Biochemist: The target is the molybdopterin synthase sulfur carrier subunit from Alphaproteobacteria: MKLLYFAWIRDDIGLDGEEISLPDGVKTVGELITLLKSRGDSYERGLRASEELKVAVNLEYANLDTPISDSDEVAFFPPVTGGKND

The starting antibody Fv, numbered sequentially along each chain, is: VH: EVQLVQSGAEVKKPGSSVKVSCKASGGTLKLEAISWVRQAPGQGLEWMGAISPLFDTINYAQKFQGRVTITADESTSTAYMELSSLRSEDTAVYYCARSEVNSTGLEYWGQGTLVTVSS VL: NFMLTQPHSVSESPGKTVTISCTRSSGSIGNSFVQWYQQRPGSAPTTVIYEDNKRPSGVPDRFSGSIDSSSNSASLTISGLKTEDEADYYCQSNEDGTVILIFGGGTKLTVL

Predicted complex (target, then binder):
């Protein structure tokens, strides 16, 4: 599975992308996020704001229930304002 | 390494149209936006519009609405800007610039394309 | 929709500090991110500050960005001025919650 990280997600994680082997029990975007957050504090921080976080699977908009497979490319990026609320 | 390479300089007559190309390399064009920014001689930067392929959206600055058409060909990683009904005040350097999806900052800039409109 | 106003020109001596202002005409400067671009003569602009105060890789830490809500402005500060810093500088923001970009008028920095 190919992962891409943008903006503050990239800055917090410290990578612009990576390849991983998707465990058999991880079948949705939401479960993938939980898996990645378990990898350490940088991932927990970069992926903590799930309501502000946008996701694409194979270049199509996705939500937390979107099914995934190990052959997919998953991108994480901010909302249209880059996450700025004030 | 992200690069934006623009088509060459053009000389146009008033009332004609110009189409400038912007070929992107590196990154993933689908997950990015291409803006067009112009600069008349001795003047400042002026945003014209942008295309965001992931959302199939095109946004135009109000000043250029109706005269500018922005398109992209994802198969060639090329964006285009066409400006119609050219006038002498459209003489400028035209830049394409690349941002990440939903970002408002222009991270990478093309080399610019000089368009000269003269009678 | 709003305007961003910059001084037309500023000048300072090598080794000194300069601040370039960018004042937003309506709505809060804090509602949308501010970027700063450097443009040397005959060249495309390059980013020196993004998201108010962040530096891209390769931009020296003598470049800094800040936001002042009381004056409704952003600022680019360049310390330890070098002759190579002589350029035009543009601030840029966006209409709140959109990808519609707005540029300041630009500031010519002369290093004397």
């Amino acid at each position: 599975m190919k992962l891409l990280y943008f903006a503050w997600i990239r800055d917090d994680i410290g990578l612009d992308g990576e390849e991983i082997s998707l465990p058999d029990g991880v079948k949705t975007v939401g479960e993938l996020i939980t898996l990645l957050k378990s990898r350490g504090d940088s991932y927990e921080r970069g992926l903590r704001a799930s309501e502000e976080l946008k996701v694409a699977v194979n270049l199509e908009y996705a939500n937390l229930d979107t099914p995934i497979s190990d052959s997919d490319e998953v991108a994480f990026f901010p909302p249209v304002t880059g996450g700025k609320n004030d | 390494e992200v690069q934006l390479v623009q088509s060459g300089a053009e000389v146009k007559k008033p009332g004609s149209s110009v189409k400038v190309s912007c070929k992107a390399s590196g990154g993933t064009l689908k997950l990015e936006a291409i803006s067009w920014v112009r600069q008349a001689p001795g003047q400042g930067l002026e945003w014209m519009g942008a295309i965001s392929p992931l959302f199939d959206t095109i946004n135009y600055a109000q000043k250029f609405q109706g005269r500018v058409t922005i398109t992209a060909d994802e198969s060639t990683s090329t964006a285009y800007m066409e400006l119609s009904s050219l006038r002498s005040e459209d003489t400028a350097v035209y830049y394409c610039a690349r941002s990440e999806v939903n970002s408002t900052g222009l991270e990478y800039w093309g080399q610019g394309t000089l368009v000269t409109v003269s009678s | 929709n709003f305007m961003l106003t910059q001084p037309h020109s500023v000048s300072e001596s090598p080794g000194k500090t300069v601040t370039i202002s960018c004042t937003r005409s309506s709505g809060s400067i804090g509602n949308s991110f501010v970027q700063w671009y450097q443009q040397r003569p005959g060249s495309a602009p390059t980013t020196v500050i993004y998201e108010d105060n962040k530096r891209p890789s390769g931009v020296p830490d003598r470049f800094s960005g800040s936001i002042d809500s009381s004056s409704n402005s952003a600022s680019l500060t360049i310390s330890g001025l070098k002759t190579e810093d002589e350029a035009d500088y543009y601030c840029q923001s966006n209409e709140d919650g959109t990808v519609i970009l707005i540029f300041g008028g630009g500031t010519k920095l002369t290093v004397l």

Structural biologist: Every structure and outcome here comes from computational prediction rather than measurement.

Biochemist: Is binding better after VL S32W, or not?

Structural biologist: Not better; it's predicted to be about the same. With either serine or tryptophan at this CDR-L1 position, the antibody can't be placed reliably on the target. The starting design remains the baseline.

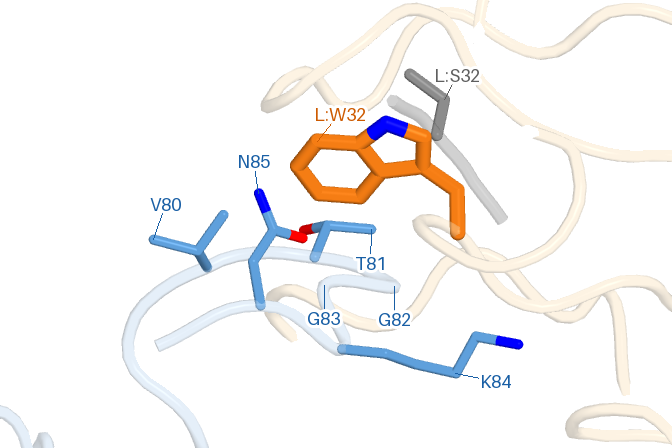
VL S32W is shown with target residues Val80 through Asn85, the old side chain in gray, the new in orange and the target in blue. Each close-up shows one of several predicted models, with close polar atoms joined by dashes; the discussion ignores those that don't recur across predictions.

Biochemist: Should VH L31Y + VL F33Y go into the affinity-maturation round?

Structural biologist: Yes; the pair boosts predicted binding and becomes the baseline. A credible pose emerges. In CDR-H1, VH Tyr31 lies against target Leu4, Phe6, Leu59, Ala75 and Phe77 and hydrogen-bonds to Glu73. Tyrosine suits such a hydrophobic patch with a polar edge. In CDR-L1, VL Tyr33 rests on target Lys84, so either substitution could contribute.

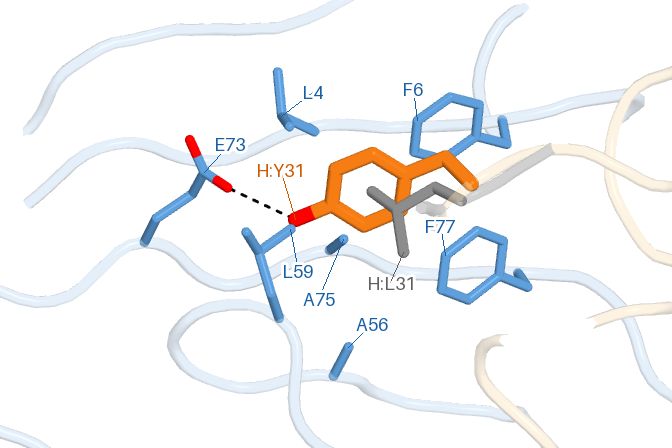
VH L31Y is shown with target Leu4, Phe6, Leu59, Glu73, Ala75 and Phe77.

Biochemist: Would you expect VH E32Y + VL Y33F to help engage the target?

Structural biologist: Yes, I'd expect it to help, and both carry forward. VH Glu32 in CDR-H1 has no consistent partner, whereas tyrosine meets target Phe6. VL position 33 touches target Lys84 with or without its hydroxyl. The added aromatic contact is a plausible cause, though this step doesn't isolate it.

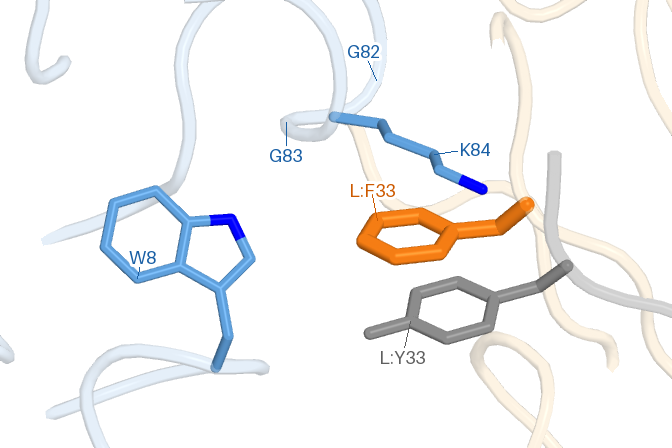
VL Y33F is shown with target Trp8, Gly82, Gly83 and Lys84.

Biochemist: Before I order VL N31S + VL E51W, does it hurt binding?

Structural biologist: No, it's predicted to be essentially neutral, so the baseline stays. In CDR-L2, tryptophan replaces a negative charge near target Asp11 and contacts Ala7, Trp8 and Asp11. VL Gly97 and Thr98 gain backbone hydrogen bonds with target Thr81, while VL position 31 in CDR-L1 loses its backbone bond to target Asn85.

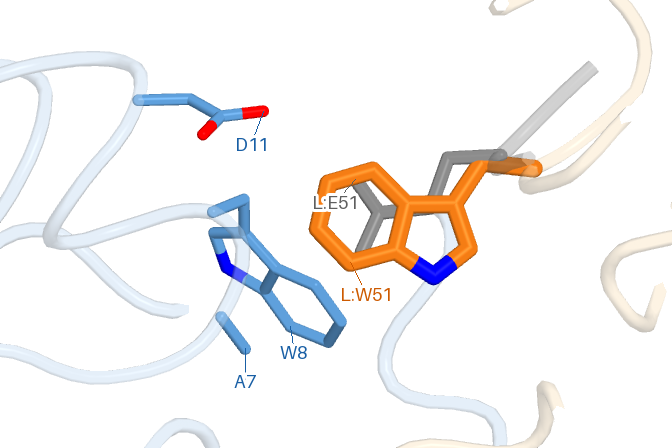
VL E51W is shown with target Ala7, Trp8 and Asp11.

Biochemist: Is binding better after VL N31S alone?

Structural biologist: No, predicted binding is about unchanged, and it isn't kept. The bond to target Asn85 goes again, and serine only grazes target Lys84. That suggests the bond is dispensable, and that its loss isn't masking a benefit from VL E51W.

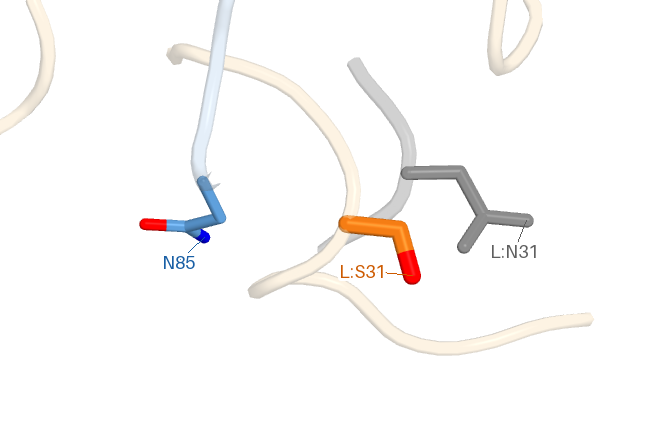
VL N31S is shown with target Asn85.

Biochemist: Does VL S32G + VL D52N belong in the maturation round?

Structural biologist: It's optional; modelled binding seems unaffected, and the baseline holds. Target Lys84 loses its salt bridge with VL Asp52 in CDR-L2 and its hydrogen bonds from the VL Gly30 and Ser32 backbones. VH Glu100 gains contact with target Ala7. Perhaps water readily replaces those polar partners.

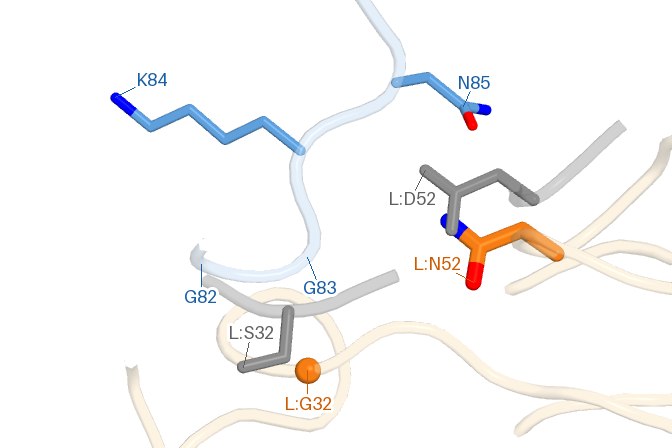
VL S32G + VL D52N is shown with target Gly82, Gly83, Lys84 and Asn85.

Biochemist: Would you expect VH V101L + VL D52G to help engagement?

Structural biologist: No, computed engagement stays similar, so neither is adopted. In CDR-H3, leucine touches target Phe77 just as valine does. Target Lys84 again loses the salt bridge and the bond from VL Gly30, reinforcing the inference that these contribute little.

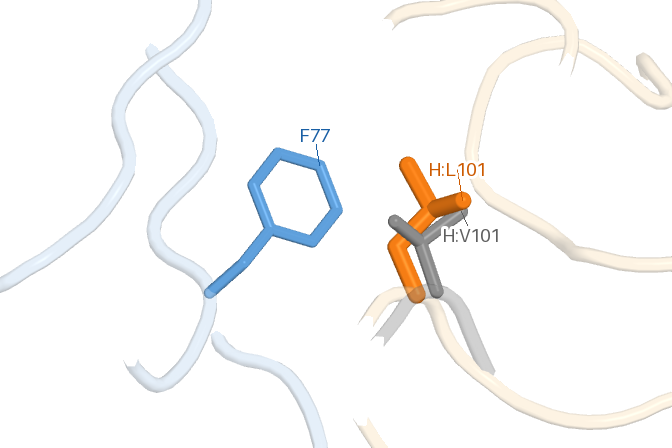
VH V101L is shown with target Phe77.

Biochemist: Before VH Y32N + VL Y50L goes on the order sheet, does it hurt binding?

Structural biologist: No, the prediction is essentially neutral, and both tyrosines stay. VH Asn32 gives up the contact with target Phe6, and framework VL Leu50 loses a glancing touch on target Asp11. So the VH Tyr32 ring seems dispensable, at least in this combination.

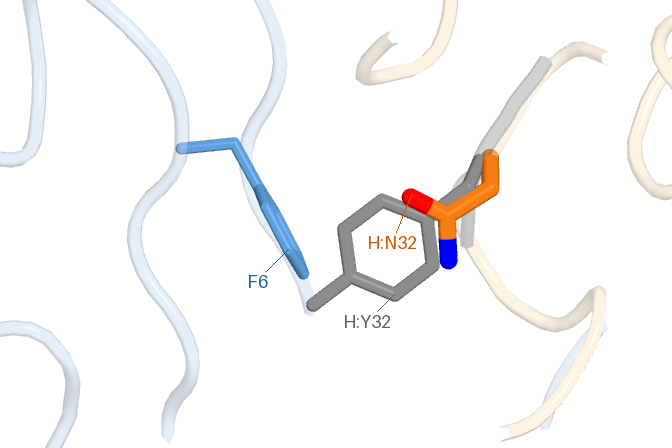
VH Y32N is shown with target Phe6.

Biochemist: Is binding better after VH E100D + VH V101G, or not?

Structural biologist: Better, yes, by prediction, and this CDR-H3 pair joins the baseline. The shorter VH Asp100 preserves glutamate's salt bridge to target Arg10, hydrogen bond to the Ala7 backbone and contact with Phe6, and also nestles against Ala7. VH Gly101 hardly reaches target Phe77, and VH Asn102 loses its packing against target Pro79.

Meanwhile, VH Thr104, VL Tyr50 and VL Glu51 gain contacts with target Thr81, Asp11 and Trp8, respectively. A shorter acid beside a flexible glycine may let the interface settle differently.

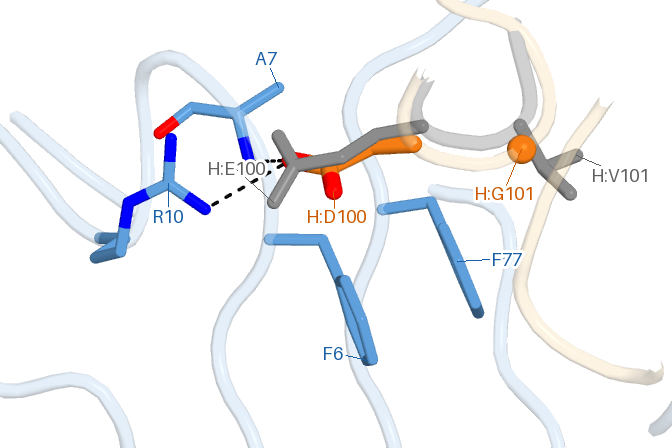
VH E100D + VH V101G is shown with target Phe6, Ala7, Arg10 and Phe77.

Biochemist: Should VH Y31L go into the maturation round?

Structural biologist: No; it severely undermines predicted binding. Leucine still reaches target Phe6, Leu59 and Phe77 but loses Leu4, Ala75 and Glu73, hydrogen bond included. Elsewhere, contacts with target Trp8, Asp11 and Thr81 go, and new polar links to Glu60 and Gly82 don't compensate. This lone substitution shows that tyrosine matters, probably because it spans the patch and bonds at its edge.

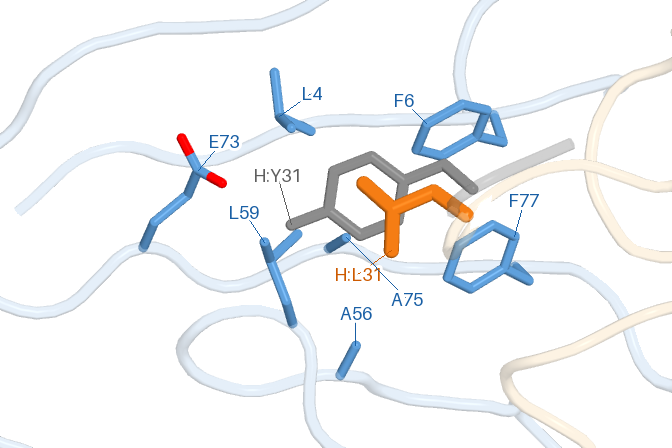
VH Y31L is shown with target Leu4, Phe6, Leu59, Glu73, Ala75 and Phe77.

Biochemist: Would VH Y31F + VL G30D help the antibody engage?

Structural biologist: No, it's expected to hinder engagement greatly, and is dropped. No reliable pose remains. Phenylalanine lacks the hydroxyl that bonds to target Glu73, while aspartate might disturb CDR-L1, where the VL Gly30 backbone bonds to target Lys84. Either could be responsible.

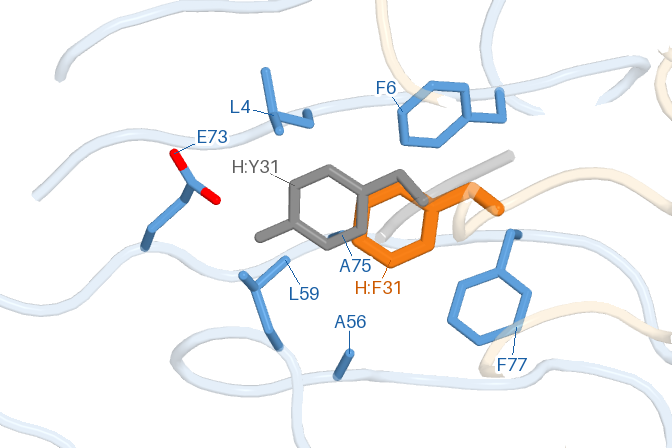
VH Y31F is shown with target Leu4, Phe6, Leu59, Glu73 and Phe77.

Biochemist: Before I order VH K30W + VH Y31I, does it hurt binding?

Structural biologist: Yes, predicted binding suffers badly, so the baseline stands. The pose becomes uncertain. Isoleucine offers neither tyrosine's reach nor its hydroxyl, and tryptophan may crowd the spot where VH Lys30 in CDR-H1 meets target Leu59. I can't separate their effects.

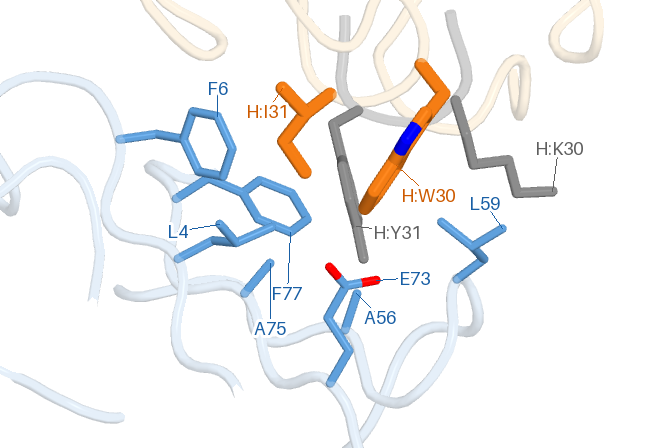
VH K30W + VH Y31I is shown with target Leu4, Phe6, Leu59, Glu73 and Phe77.

Biochemist: Is binding better after VH F55L, or not?

Structural biologist: It's predicted to be far worse, so phenylalanine stays. In CDR-H2, VH Phe55 sits against target Lys54, Tyr61 and Phe77; leucine retains only Tyr61. Contacts elsewhere with target Glu60, Trp8 and Asp11 also disappear. Hydrophobicity alone seems insufficient, and a broad, flat ring probably bridges these residues better.

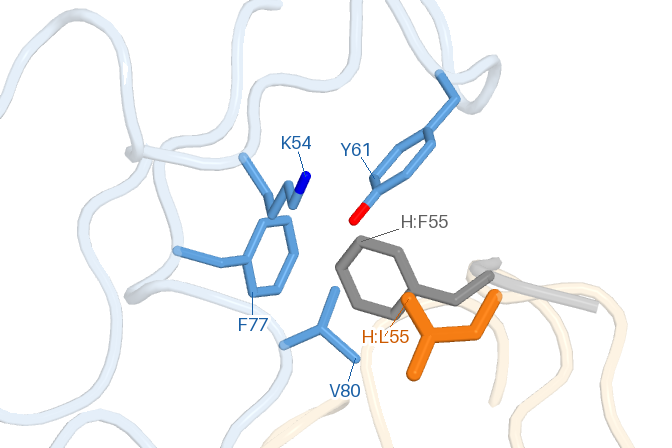
VH F55L is shown with target Lys54, Tyr61, Phe77 and Val80.

Biochemist: Should VH Y31F + VL F33M enter the maturation round?

Structural biologist: No; modelled binding falls sharply, leaving no trustworthy pose. The pair removes both the hydroxyl that bonds to target Glu73 and the VL ring against target Trp8 and Lys84. Both steps containing VH Y31F fare badly, which implicates the hydroxyl, but each includes another substitution.

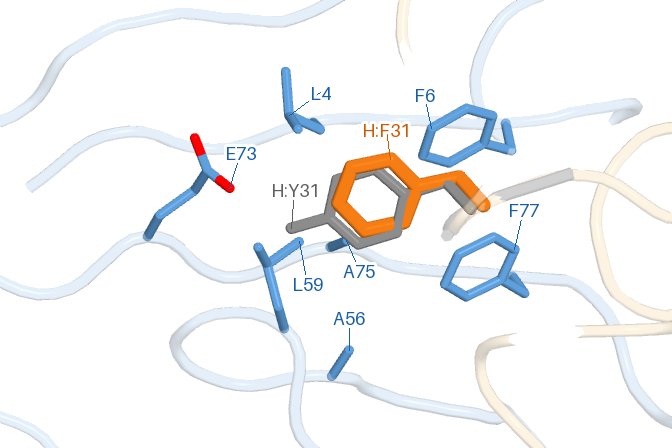
VH Y31F is shown with target Phe6, Leu59, Glu73, Ala75 and Phe77.

Biochemist: Would you expect VH L29F to help engagement?

Structural biologist: Yes, it's predicted to help, and it joins the baseline. Neither side chain makes lasting contact with the target, so phenylalanine may act by reshaping CDR-H1. VH Thr28 now touches target Leu59, and VH Lys30 hydrogen-bonds to that residue's backbone and forms a salt bridge with target Glu60. VH Leu54 and Thr104 lose contacts with target Glu60 and Thr81, respectively.

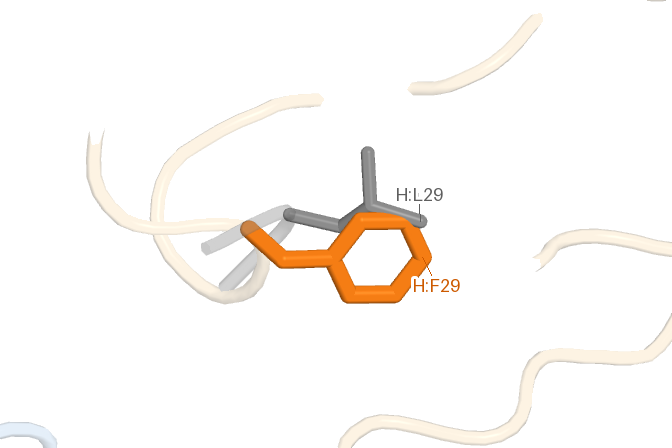
VH L29F is shown with no target residue near enough to draw.

Biochemist: Before I order VH G105L + VL S32N, does it hurt binding?

Structural biologist: No, it greatly improves predicted binding, and both are kept. VL Ser32 only brushes target Lys84, whereas VL Asn32 makes a backbone hydrogen bond to it. VH position 105 in CDR-H3 has no stable target contact before or after. Nearby, VH Asp100 gains packing against target Ala7, and VH Asn102 against target Pro78 and Pro79, while losing a hydrogen bond to the Pro79 backbone. Leucine may steady the loop, but the contacts don't fully explain so large a gain or say which substitution drives it.

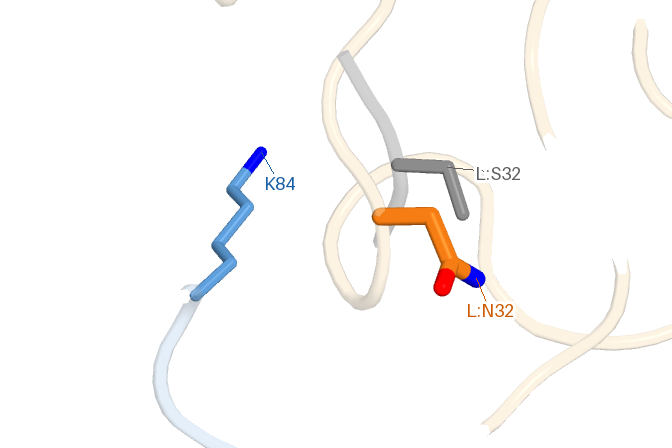
VL S32N is shown with target Lys84.

Biochemist: Which design is best overall?

Structural biologist: This baseline, predicted to bind far better than the start, with a confidently modelled interface. It carries VH L29F + L31Y + E32Y + E100D + V101G + G105L and VL S32N: VH: EVQLVQSGAEVKKPGSSVKVSCKASGGTFKYYAISWVRQAPGQGLEWMGAISPLFDTINYAQKFQGRVTITADESTSTAYMELSSLRSEDTAVYYCARSDGNSTLLEYWGQGTLVTVSS VL: NFMLTQPHSVSESPGKTVTISCTRSSGSIGNNFVQWYQQRPGSAPTTVIYEDNKRPSGVPDRFSGSIDSSSNSASLTISGLKTEDEADYYCQSNEDGTVILIFGGGTKLTVL

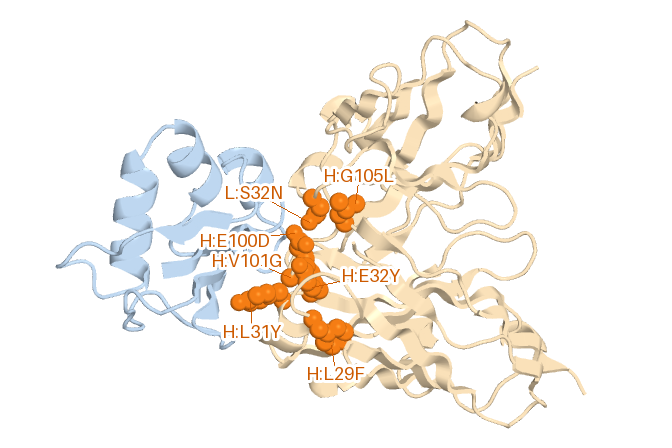
The final complex shows the target in pale blue, the binder in pale orange and side chains differing from the start as orange spheres.

Biochemist: What does this target want from a binder?

Structural biologist: The predictions most clearly favor aromatic anchors: VH Tyr31 across the hydrophobic strand surface, its hydroxyl at target Glu73, and VH Phe55 against target Lys54, Tyr61 and Phe77. They also favor VH Phe29, apparently for loop support. VH Asp100, facing target Arg10, is favored together with VH Gly101, as is VH Leu105 together with VL Asn32.

VL Phe33 covers target Trp8 and Lys84, and VL Tyr50 and VL Lys54 provide polar partners for target Asp11, though their individual worth is unresolved. The VL Asp52 salt bridge appears optional, and extra bulk at VL position 51 brings no evident benefit. Above all, the predictions argue against swapping either VH anchor for an aliphatic side chain and, less conclusively, against removing the VH Tyr31 hydroxyl.